Scientist: The target is a putative two-component system response regulator from Desulfobacteraceae, possibly one domain of it: MKNSNNATILIVDDTKTNVDVLVHTLKGQYKLGVALNGKDAVRFATTHHPQLILLDIIMPEMDGFQVCRTLKANPETRGIPIIFITAMDNEIHRRKCIECGGADYITKPFVAAEIKQKIRHHITPA

The starting nanobody, numbered sequentially along its chain, is: QVQLVESGGGLVQAGGSLRLSCAASGSIEFFYRVGWYRQAPGKQRELVAAIIGDSSPDYADSVKGRFTLSRDNAKNTVYLQMNSLKPEDTAVYYCNVEGFDDYWGQGTQVTVSS

Here is the predicted structure of the unmutated complex.
């Protein structure tokens, strides 16, 4: 019997290499959706209702903070925990993560154990 | 759940062309990877062509310049245009989408005669 968690995680990152790493880290444990930009991330969240979102901050046109604010303003998606992914662990970005309603953050380069631990801590039941 | 149905396979002479289609029962837009694999008798399944995210398609070296992968998100369909076919292209061709889960079609036979 396979121990499948039916929870869906949305990975939001405009960089293919980062998506590859996250998919490799998490496949088999979660159902994974991918959005390569902020507009698609919002559309995915409103139509598929993932149990957690991994959200890159730096993206063209609609950055991760804008995505977070948009989702938290919508009653149908505000309950979805958002973990930010950042290359820059500085005070300004950390405060913005908290202020827009993010649940946590992960710094690049990725450490598989840290990613999995933070997901387990924040993920809502399927 | 996404179901994948391949079509367009068949028997063709060397040098000929076939267009494979893969119709999905639901949206495949947010999948990490969509593409085609093939498996000849007694061999392992091998990648033919794939689109990862919004990237340009990647192709196996053996098919570059001869095969073209495309997708139509409005129709939830992935296509493989196969030109200049060779006998060594003979295989069962499988549509694959990976992301939410790993979904495979049942396969469509392509046979290229001399």
């Amino acid at each position: 019997m396979k121990n499948s968690n039916n929870a869906t995680i949305l990975i939001v990152d405009d960089t293919k290499t980062n998506v590859d790493v996250l998919v490799h880290t998490l496949k088999g444990q979660y159902k994974l959706g991918v959005a390569l930009n902020g507009k698609d991330a919002v559309r995915f969240a409103t139509t598929h209702h993932p149990q957690l979102i991994l959200l890159d901050i730096i993206m063209p046109e609609m950055d991760g903070f804008q995505v977070c604010r948009t989702l938290k303003a919508n009653p149908e998606t505000r309950g979805i925990p958002i973990i930010f992914i950042t290359a820059m662990d500085n005070e300004i970005h950390r405060r913005k993560c908290i202020e827009c309603g993010g649940a946590d953050y992960i710094t690049k380069p990725f450490v598989a154990a840290e990613i999995k631990q933070k997901i387990r801590h924040h993920i809502t039941p399927a | 759940q996404v179901q994948l149905v391949e079509s367009g396979g068949g028997l063709v002479q060397a040098g000929g062309s076939l267009r494979l289609s893969c119709a999905a029962s639901g949206s495949i837009e947010f999948f990490y990877r969509v593409g085609w694999y093939r498996q000849a008798p007694g061999k392992q399944r091998e990648l033919v062509a794939a689109i990862i995210g919004d990237s340009s398609p990647d192709y196996a070296d053996s098919v570059k310049g001869r095969f073209t992968l495309s997708r139509d998100n409005a129709k939830n369909t992935v296509y493989l245009q196969m030109n200049s076919l060779k006998p060594e292209d003979t295989a069962v061709y499988y549509c694959n989408v990976e992301g939410f889960d790993d979904y495979w079609g049942q396969g469509t036979q392509v046979t290229v005669s001399s």

Colleague: All structures here are modeled, and the effects on binding are estimates untested by experiment.

Scientist: How should the nanobody's Glu98→Met variant rank against the starting template?

Colleague: Far below it in predicted binding. Glu98, in CDR3, forms a salt bridge with target Lys27, whereas the methionine variant finds no reliable pose. Losing that charge pair may be the cause.

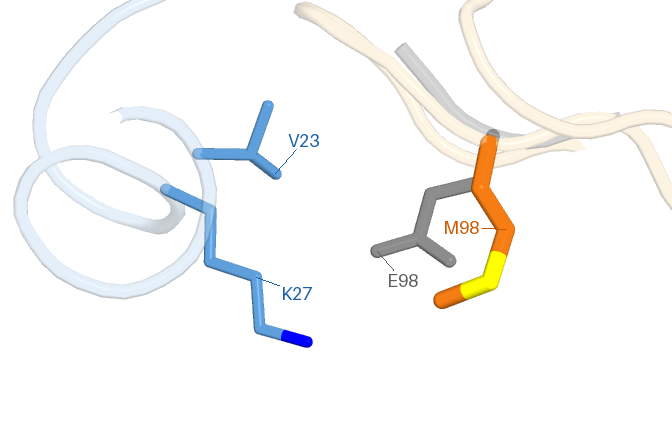
Glu98→Met overlaid on the earlier pose near Val23 and Lys27, with the old side chain gray, the new one orange and target residues blue. Only one of the repeated predictions is pictured each time, with dashes for its possible hydrogen bonds; only those that persist from model to model count as bonds in the text.

Scientist: Does Asp54→Phe, in CDR2, reduce affinity?

Colleague: No, it raises predicted affinity and becomes the template. Aspartate only grazes target Leu36. Phenylalanine lies against Lys16, Val19 and Asp20 on a target helix, plus Leu36, and its backbone hydrogen-bonds to Asp20. Covering this partly nonpolar patch probably helps. The pose shifts too: binder Tyr32 gives up target Val19 and its Asp20 hydrogen bond for Lys27 and Leu32.

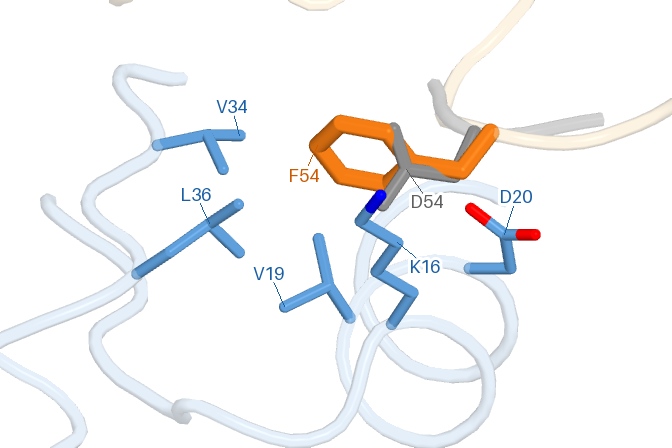
Asp54→Phe in the new pose, beside target Lys16, Val19, Asp20 and Leu36.

Scientist: Is Phe30→Trp, in CDR1, an upgrade?

Colleague: No, more of a predicted sidegrade, so the template stays. Both residues form a backbone hydrogen bond with target Val34 and rest against Asp40, Arg43 and Phe44 on another helix. Tryptophan adds His48 and a hydrogen bond to Asp40, with no apparent benefit.

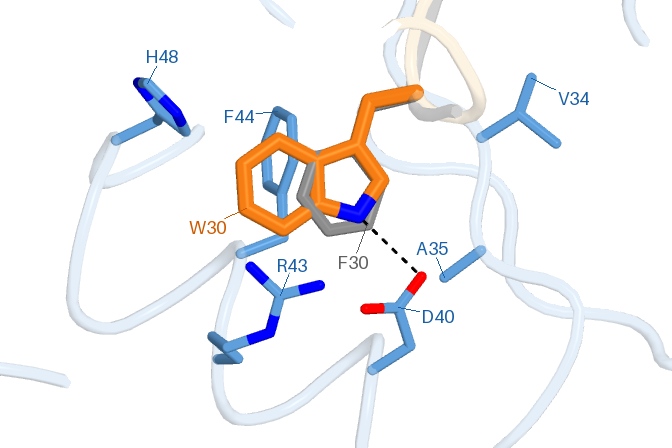
Phe30→Trp with target Val34, Asp40, Arg43, Phe44 and His48.

Scientist: What happens to binding with Ile52→Pro, in CDR2?

Colleague: It is predicted to be roughly unchanged, and we retain isoleucine, which only brushes target Asp20, Val23, His24 and Lys27. Proline makes no lasting contact, and binder Tyr32 loses Lys27. These contacts seem to contribute little.

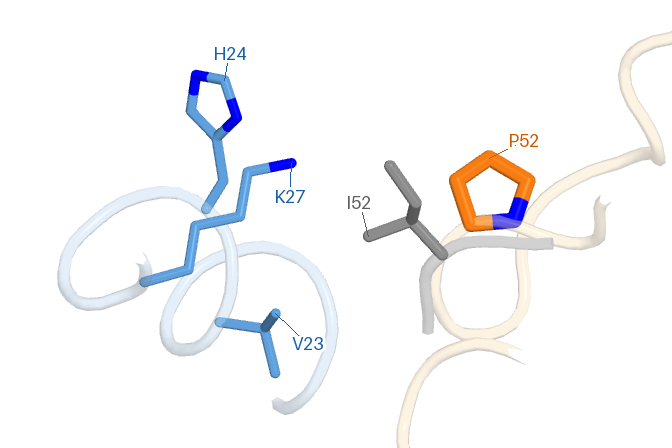
Ile52→Pro near target Val23, His24 and Lys27.

Scientist: Would Phe100→Ser, in CDR3, hurt the binder's grip?

Colleague: Yes, it is expected to weaken binding severely. Phe100 hydrogen-bonds backbone to backbone with Leu32 on a target strand and nestles against Gly33, Phe44 and His48. Serine yields no dependable pose, probably because it is too small and polar to fill that space.

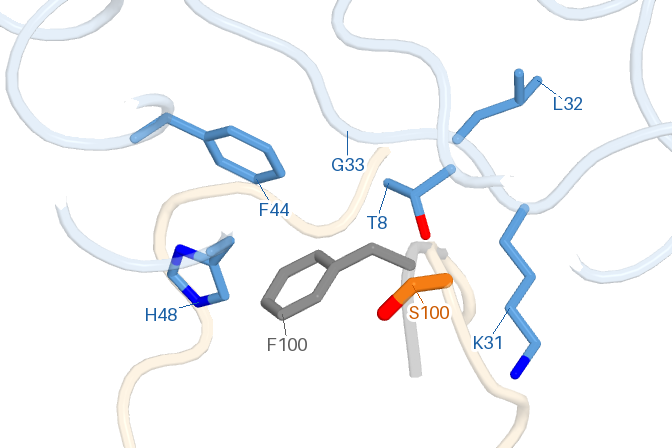
Phe100→Ser with target Leu32, Gly33, Phe44 and His48.

Scientist: Give me a call on Ser55→His, in CDR2: keep, cut or indifferent?

Colleague: Indifferent; predicted binding is flat, so serine stays. It hydrogen-bonds to target Asp20 through both backbone and side chain. Histidine leans against Asp20 instead, which may compensate, while binder Tyr32 loses target Lys27.

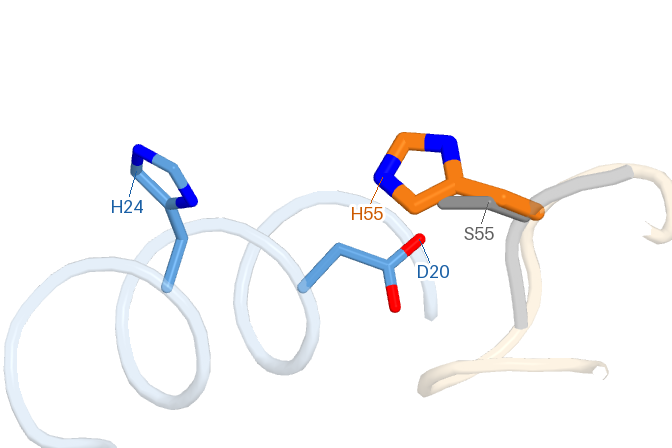
Ser55→His beside target Asp20 and His24.

Scientist: Where should Phe100→Leu rank against the template?

Colleague: Far below, by prediction. Leucine still reaches target Phe44 and His48 but loses Gly33, and its backbone bonds to Lys31 instead of Leu32. Binder Phe54 also stops packing against target Asp20. Hydrophobicity alone seems insufficient; the ring's size and flat shape may matter.

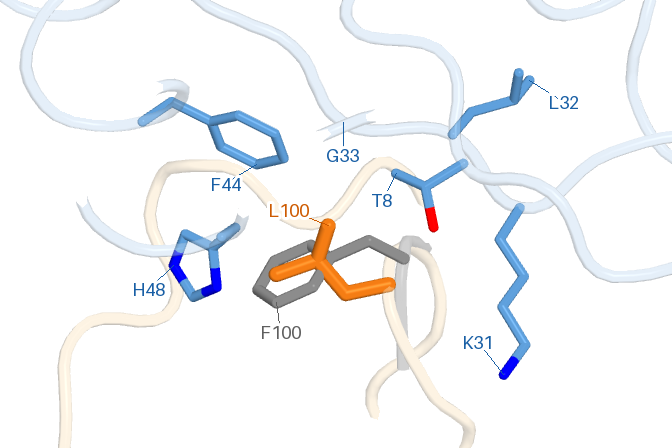
Phe100→Leu with target Lys31, Leu32, Gly33, Phe44 and His48.

Scientist: Does Phe100→Asp lower affinity?

Colleague: Yes, predicted affinity drops sharply, and no credible pose emerges. Aspartate removes the ring from beside target Gly33, Phe44 and His48, and putting a charge there probably carries a cost for shedding water.

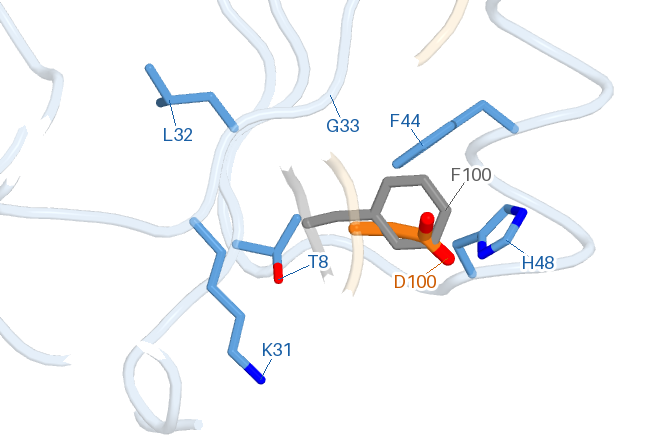
Phe100→Asp near target Gly33, Phe44 and His48.

Scientist: Is Ser55→Ala an upgrade?

Colleague: No, a predicted downgrade. Both hydrogen bonds to target Asp20 disappear, alanine holds no consistent contact, and neighboring Phe54 loses its packing against Asp20. Unlike histidine, alanine seems to offer nothing in exchange.

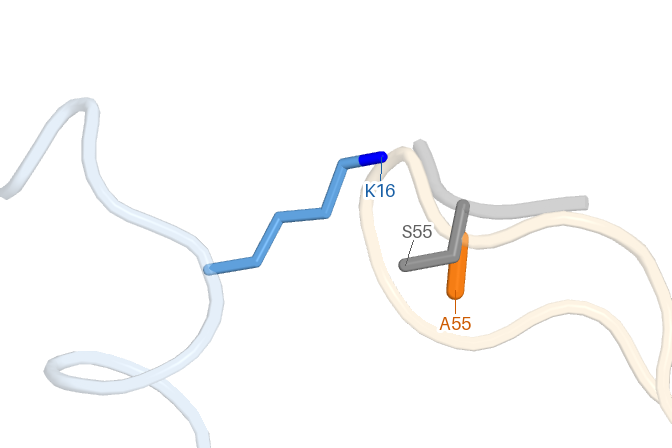
Ser55→Ala in the new pose, near target Lys16.

Scientist: What happens if we go with Tyr32→Arg, in CDR1?

Colleague: Predicted binding gets much weaker. Tyrosine sits against target Val23, Lys27 and Leu32, while arginine gives no trustworthy pose. A positive charge plausibly fits poorly beside a lysine and two nonpolar side chains.

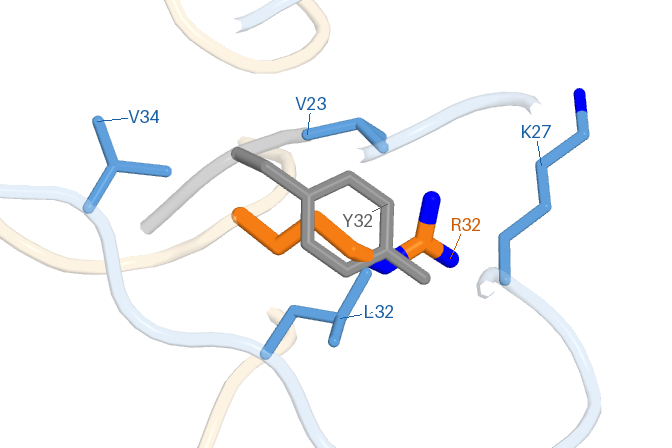
Tyr32→Arg with target Val23, Lys27 and Leu32.

Scientist: Would Ser55→Gly hurt the grip?

Colleague: Yes, badly, according to the prediction. Glycine loses the bonds to target Asp20 and merely skims Lys16. The pose moves: binder Phe54 loses target Val19 and its Asp20 hydrogen bond, and binder Tyr32 loses Leu32. Glu98 regains a salt bridge with target Lys27 without rescuing the design. Extra loop flexibility could explain why glycine fares so poorly.

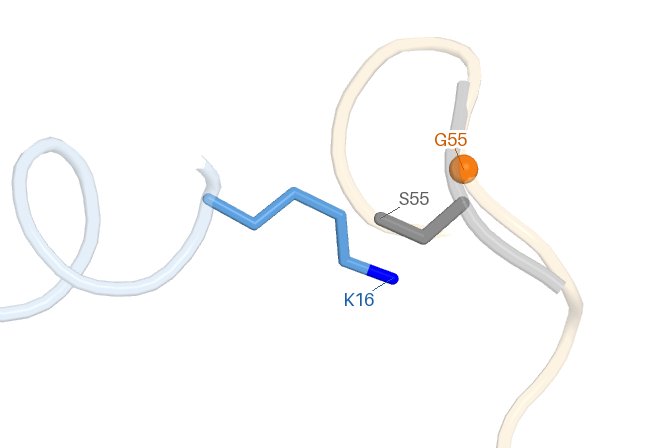
Ser55→Gly in the new pose, near target Lys16.

Scientist: Keep, cut or indifferent on Ile52→Val + Gly53→Leu + Gly99→Gln?

Colleague: Cut; predicted binding worsens greatly, with no convincing pose. In the template, Ile52 and Gly53 only graze the target's Asp20 helix, and Gly99 forms a backbone hydrogen bond with target Leu32. Replacing either glycine could crowd the interface, but this trial cannot separate the mutations.

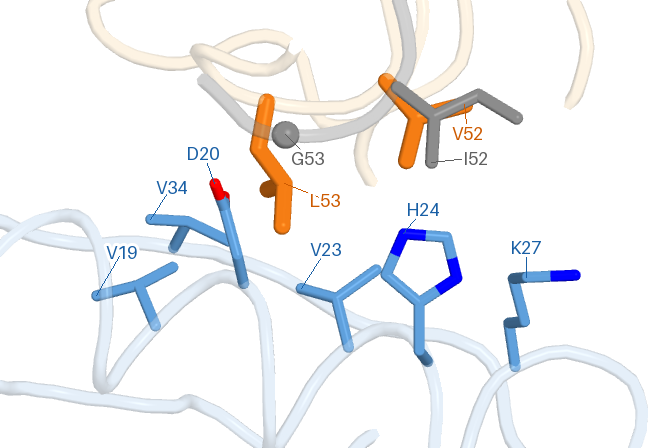
Ile52→Val and Gly53→Leu overlaid on the earlier pose, near target Asp20, Val23, His24 and Lys27.

Scientist: How should Phe30→Leu + Gly99→Glu + Phe100→Leu rank?

Colleague: Far below the template in the prediction, without a reliable pose. All three original residues make backbone bonds to the target strand, at Val34 or Leu32, and both rings touch target Phe44. Phe100→Leu is damaging alone, so the other mutations' effects remain unclear.

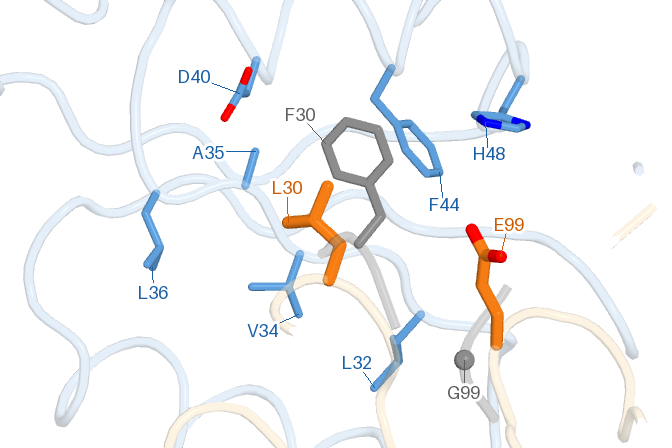
Phe30→Leu and Gly99→Glu overlaid on the earlier pose, near target Leu32, Val34 and Phe44.

Scientist: Does Phe54→Thr reduce affinity?

Colleague: Yes, the predicted loss is large. The pose shifts, and threonine keeps only target Leu36, giving up Lys16, Val19 and Asp20. Like the original aspartate, it is probably too short to span this patch.

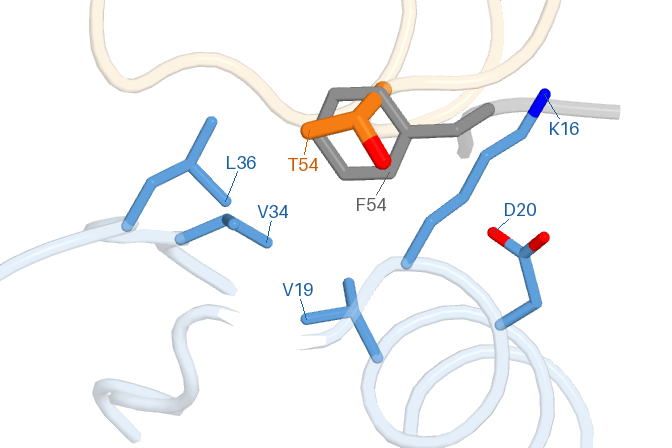
Phe54→Thr with target Lys16, Val19, Asp20 and Leu36.

Scientist: Is Glu29→Leu + Phe54→Gly + Phe100→Leu an upgrade?

Colleague: No, a steep predicted downgrade with no dependable pose. Glu29, in CDR1, pairs with target Arg43 but also sits near the like-charged Asp40. Removing two well-packed rings probably obscures whatever its replacement does.

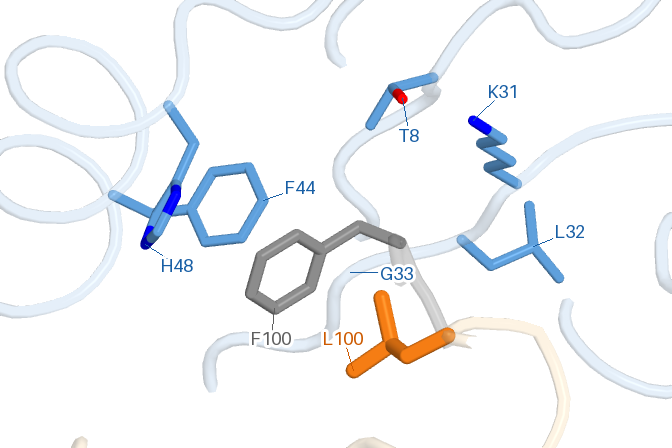
Phe100→Leu overlaid on the earlier pose, near target Leu32, Gly33, Phe44 and His48.

Scientist: What happens to binding with Phe30→Met?

Colleague: It is predicted to improve, making this the template. Methionine preserves the backbone bond to target Val34 and the Phe44 contact, trading Asp40 and Arg43 for Gly33 and His48. Binder Phe100 leaves target Phe44 and reaches Thr8 and Ile9, while binder Ile52 settles against target Lys27. The flexible side chain may permit this repacking.

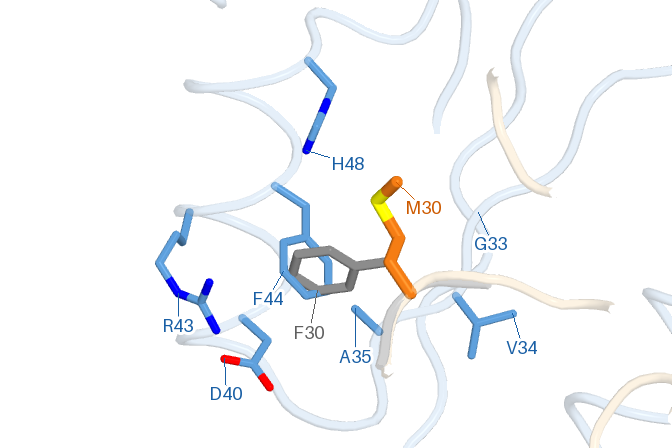
Phe30→Met with target Gly33, Val34, Asp40, Arg43, Phe44 and His48.

Scientist: Would Glu29→Ser + Met30→Phe + Asp102→Glu hurt the grip?

Colleague: No, it is predicted to improve it, and all three carry forward. Serine removes the negative charge near target Asp40 and touches the target only lightly. The restored Phe30 keeps methionine's contacts and adds target Leu10. Binder Ser27 gains target Phe44, and binder Phe100 gains Lys31. Position 102, in CDR3, has no stable contact either way. Relieved repulsion and snugger packing are plausible reasons, but no single mutation can be credited.

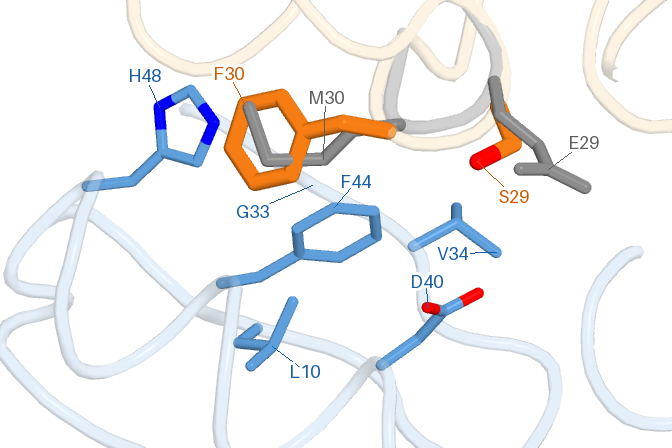
Glu29→Ser and Met30→Phe with target Leu10, Gly33, Asp40, Phe44 and His48.

Scientist: Your call on Ser29→Tyr?

Colleague: Cut; predicted binding worsens. Where serine just brushes target Val34, Asp40 and Phe44, tyrosine presses against Gly33, Phe44 and His48. Binder Phe30 gains Val34 but loses Leu10 and Gly33, and binder Ser27 loses Phe44. Although Gly99 recovers its backbone bond to target Leu32, the new ring seems to compete with Phe30 for space.

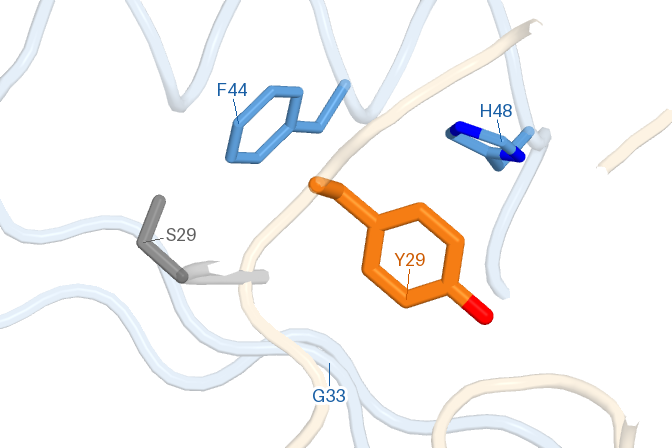
Ser29→Tyr in the new pose, beside target Gly33, Phe44 and His48.

Scientist: Where should Ser55→Asp + Gly99→Ser + Phe100→Val rank?

Colleague: Far below the template in predicted binding, with no credible pose. Ser55 and Gly99 now touch the target only lightly, but Phe100 lies among target Thr8, Ile9, Leu10, Lys31, Leu32, Gly33, His48 and Pro50. Valine probably underfills that site, and Asp55 could repel target Asp20, though neither effect is isolated.

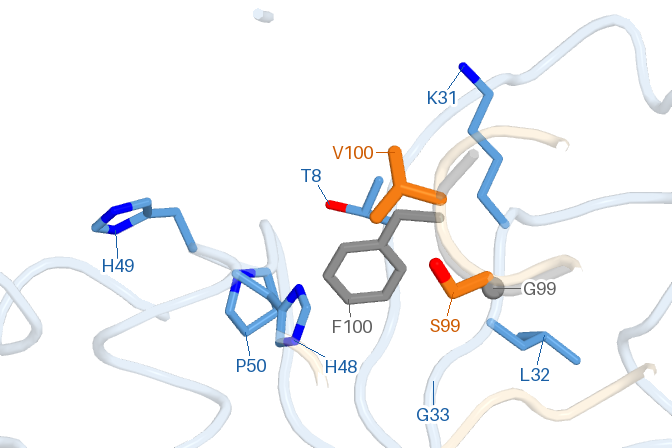
Gly99→Ser and Phe100→Val overlaid on the earlier pose, near target Thr8, Lys31, Leu32, His48 and Pro50.

Scientist: Which design comes out best overall?

Colleague: The one carrying Glu29→Ser + Asp54→Phe + Asp102→Glu, with Phe30 restored. It has a confidently modeled interface and is predicted to bind far better than the start: QVQLVESGGGLVQAGGSLRLSCAASGSISFFYRVGWYRQAPGKQRELVAAIIGFSSPDYADSVKGRFTLSRDNAKNTVYLQMNSLKPEDTAVYYCNVEGFDEYWGQGTQVTVSS

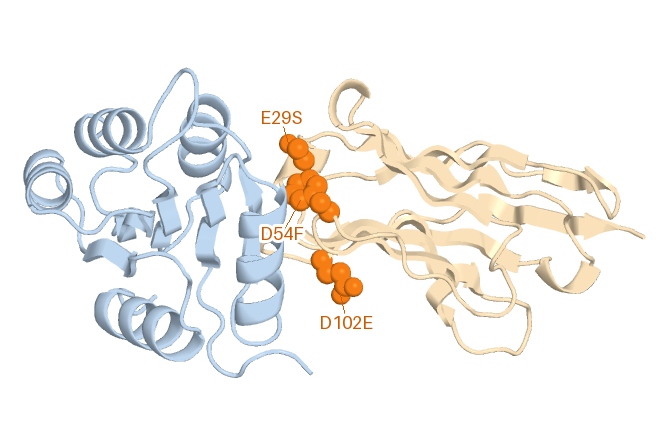
The final complex, with the target pale blue, the binder pale orange and side chains differing from the start as orange spheres.

Scientist: What does this target want from a binder?

Colleague: The predictions favor aromatic side chains spread across its strands and flanking helices. Binder Phe100 fits between the strands and target His48, and every replacement tried fares far worse. Phe54 covers target Lys16, Val19, Asp20 and Leu36, while Tyr32 covers Val23 and Leu32. Position 30 is more tolerant: phenylalanine, methionine and tryptophan all reach target Phe44 and keep the backbone bond to Val34.

Around these, the models favor small, neutral serine at binder position 29, and serine or histidine at 55, near target Asp20. Glu98 is worth retaining, although its salt bridge does not persist in the final model. The predictions argue against shrinking the side chains at 54 or 100, putting charge at 32 or 100, using alanine or glycine at 55, and adding a ring at 29 that competes with Phe30.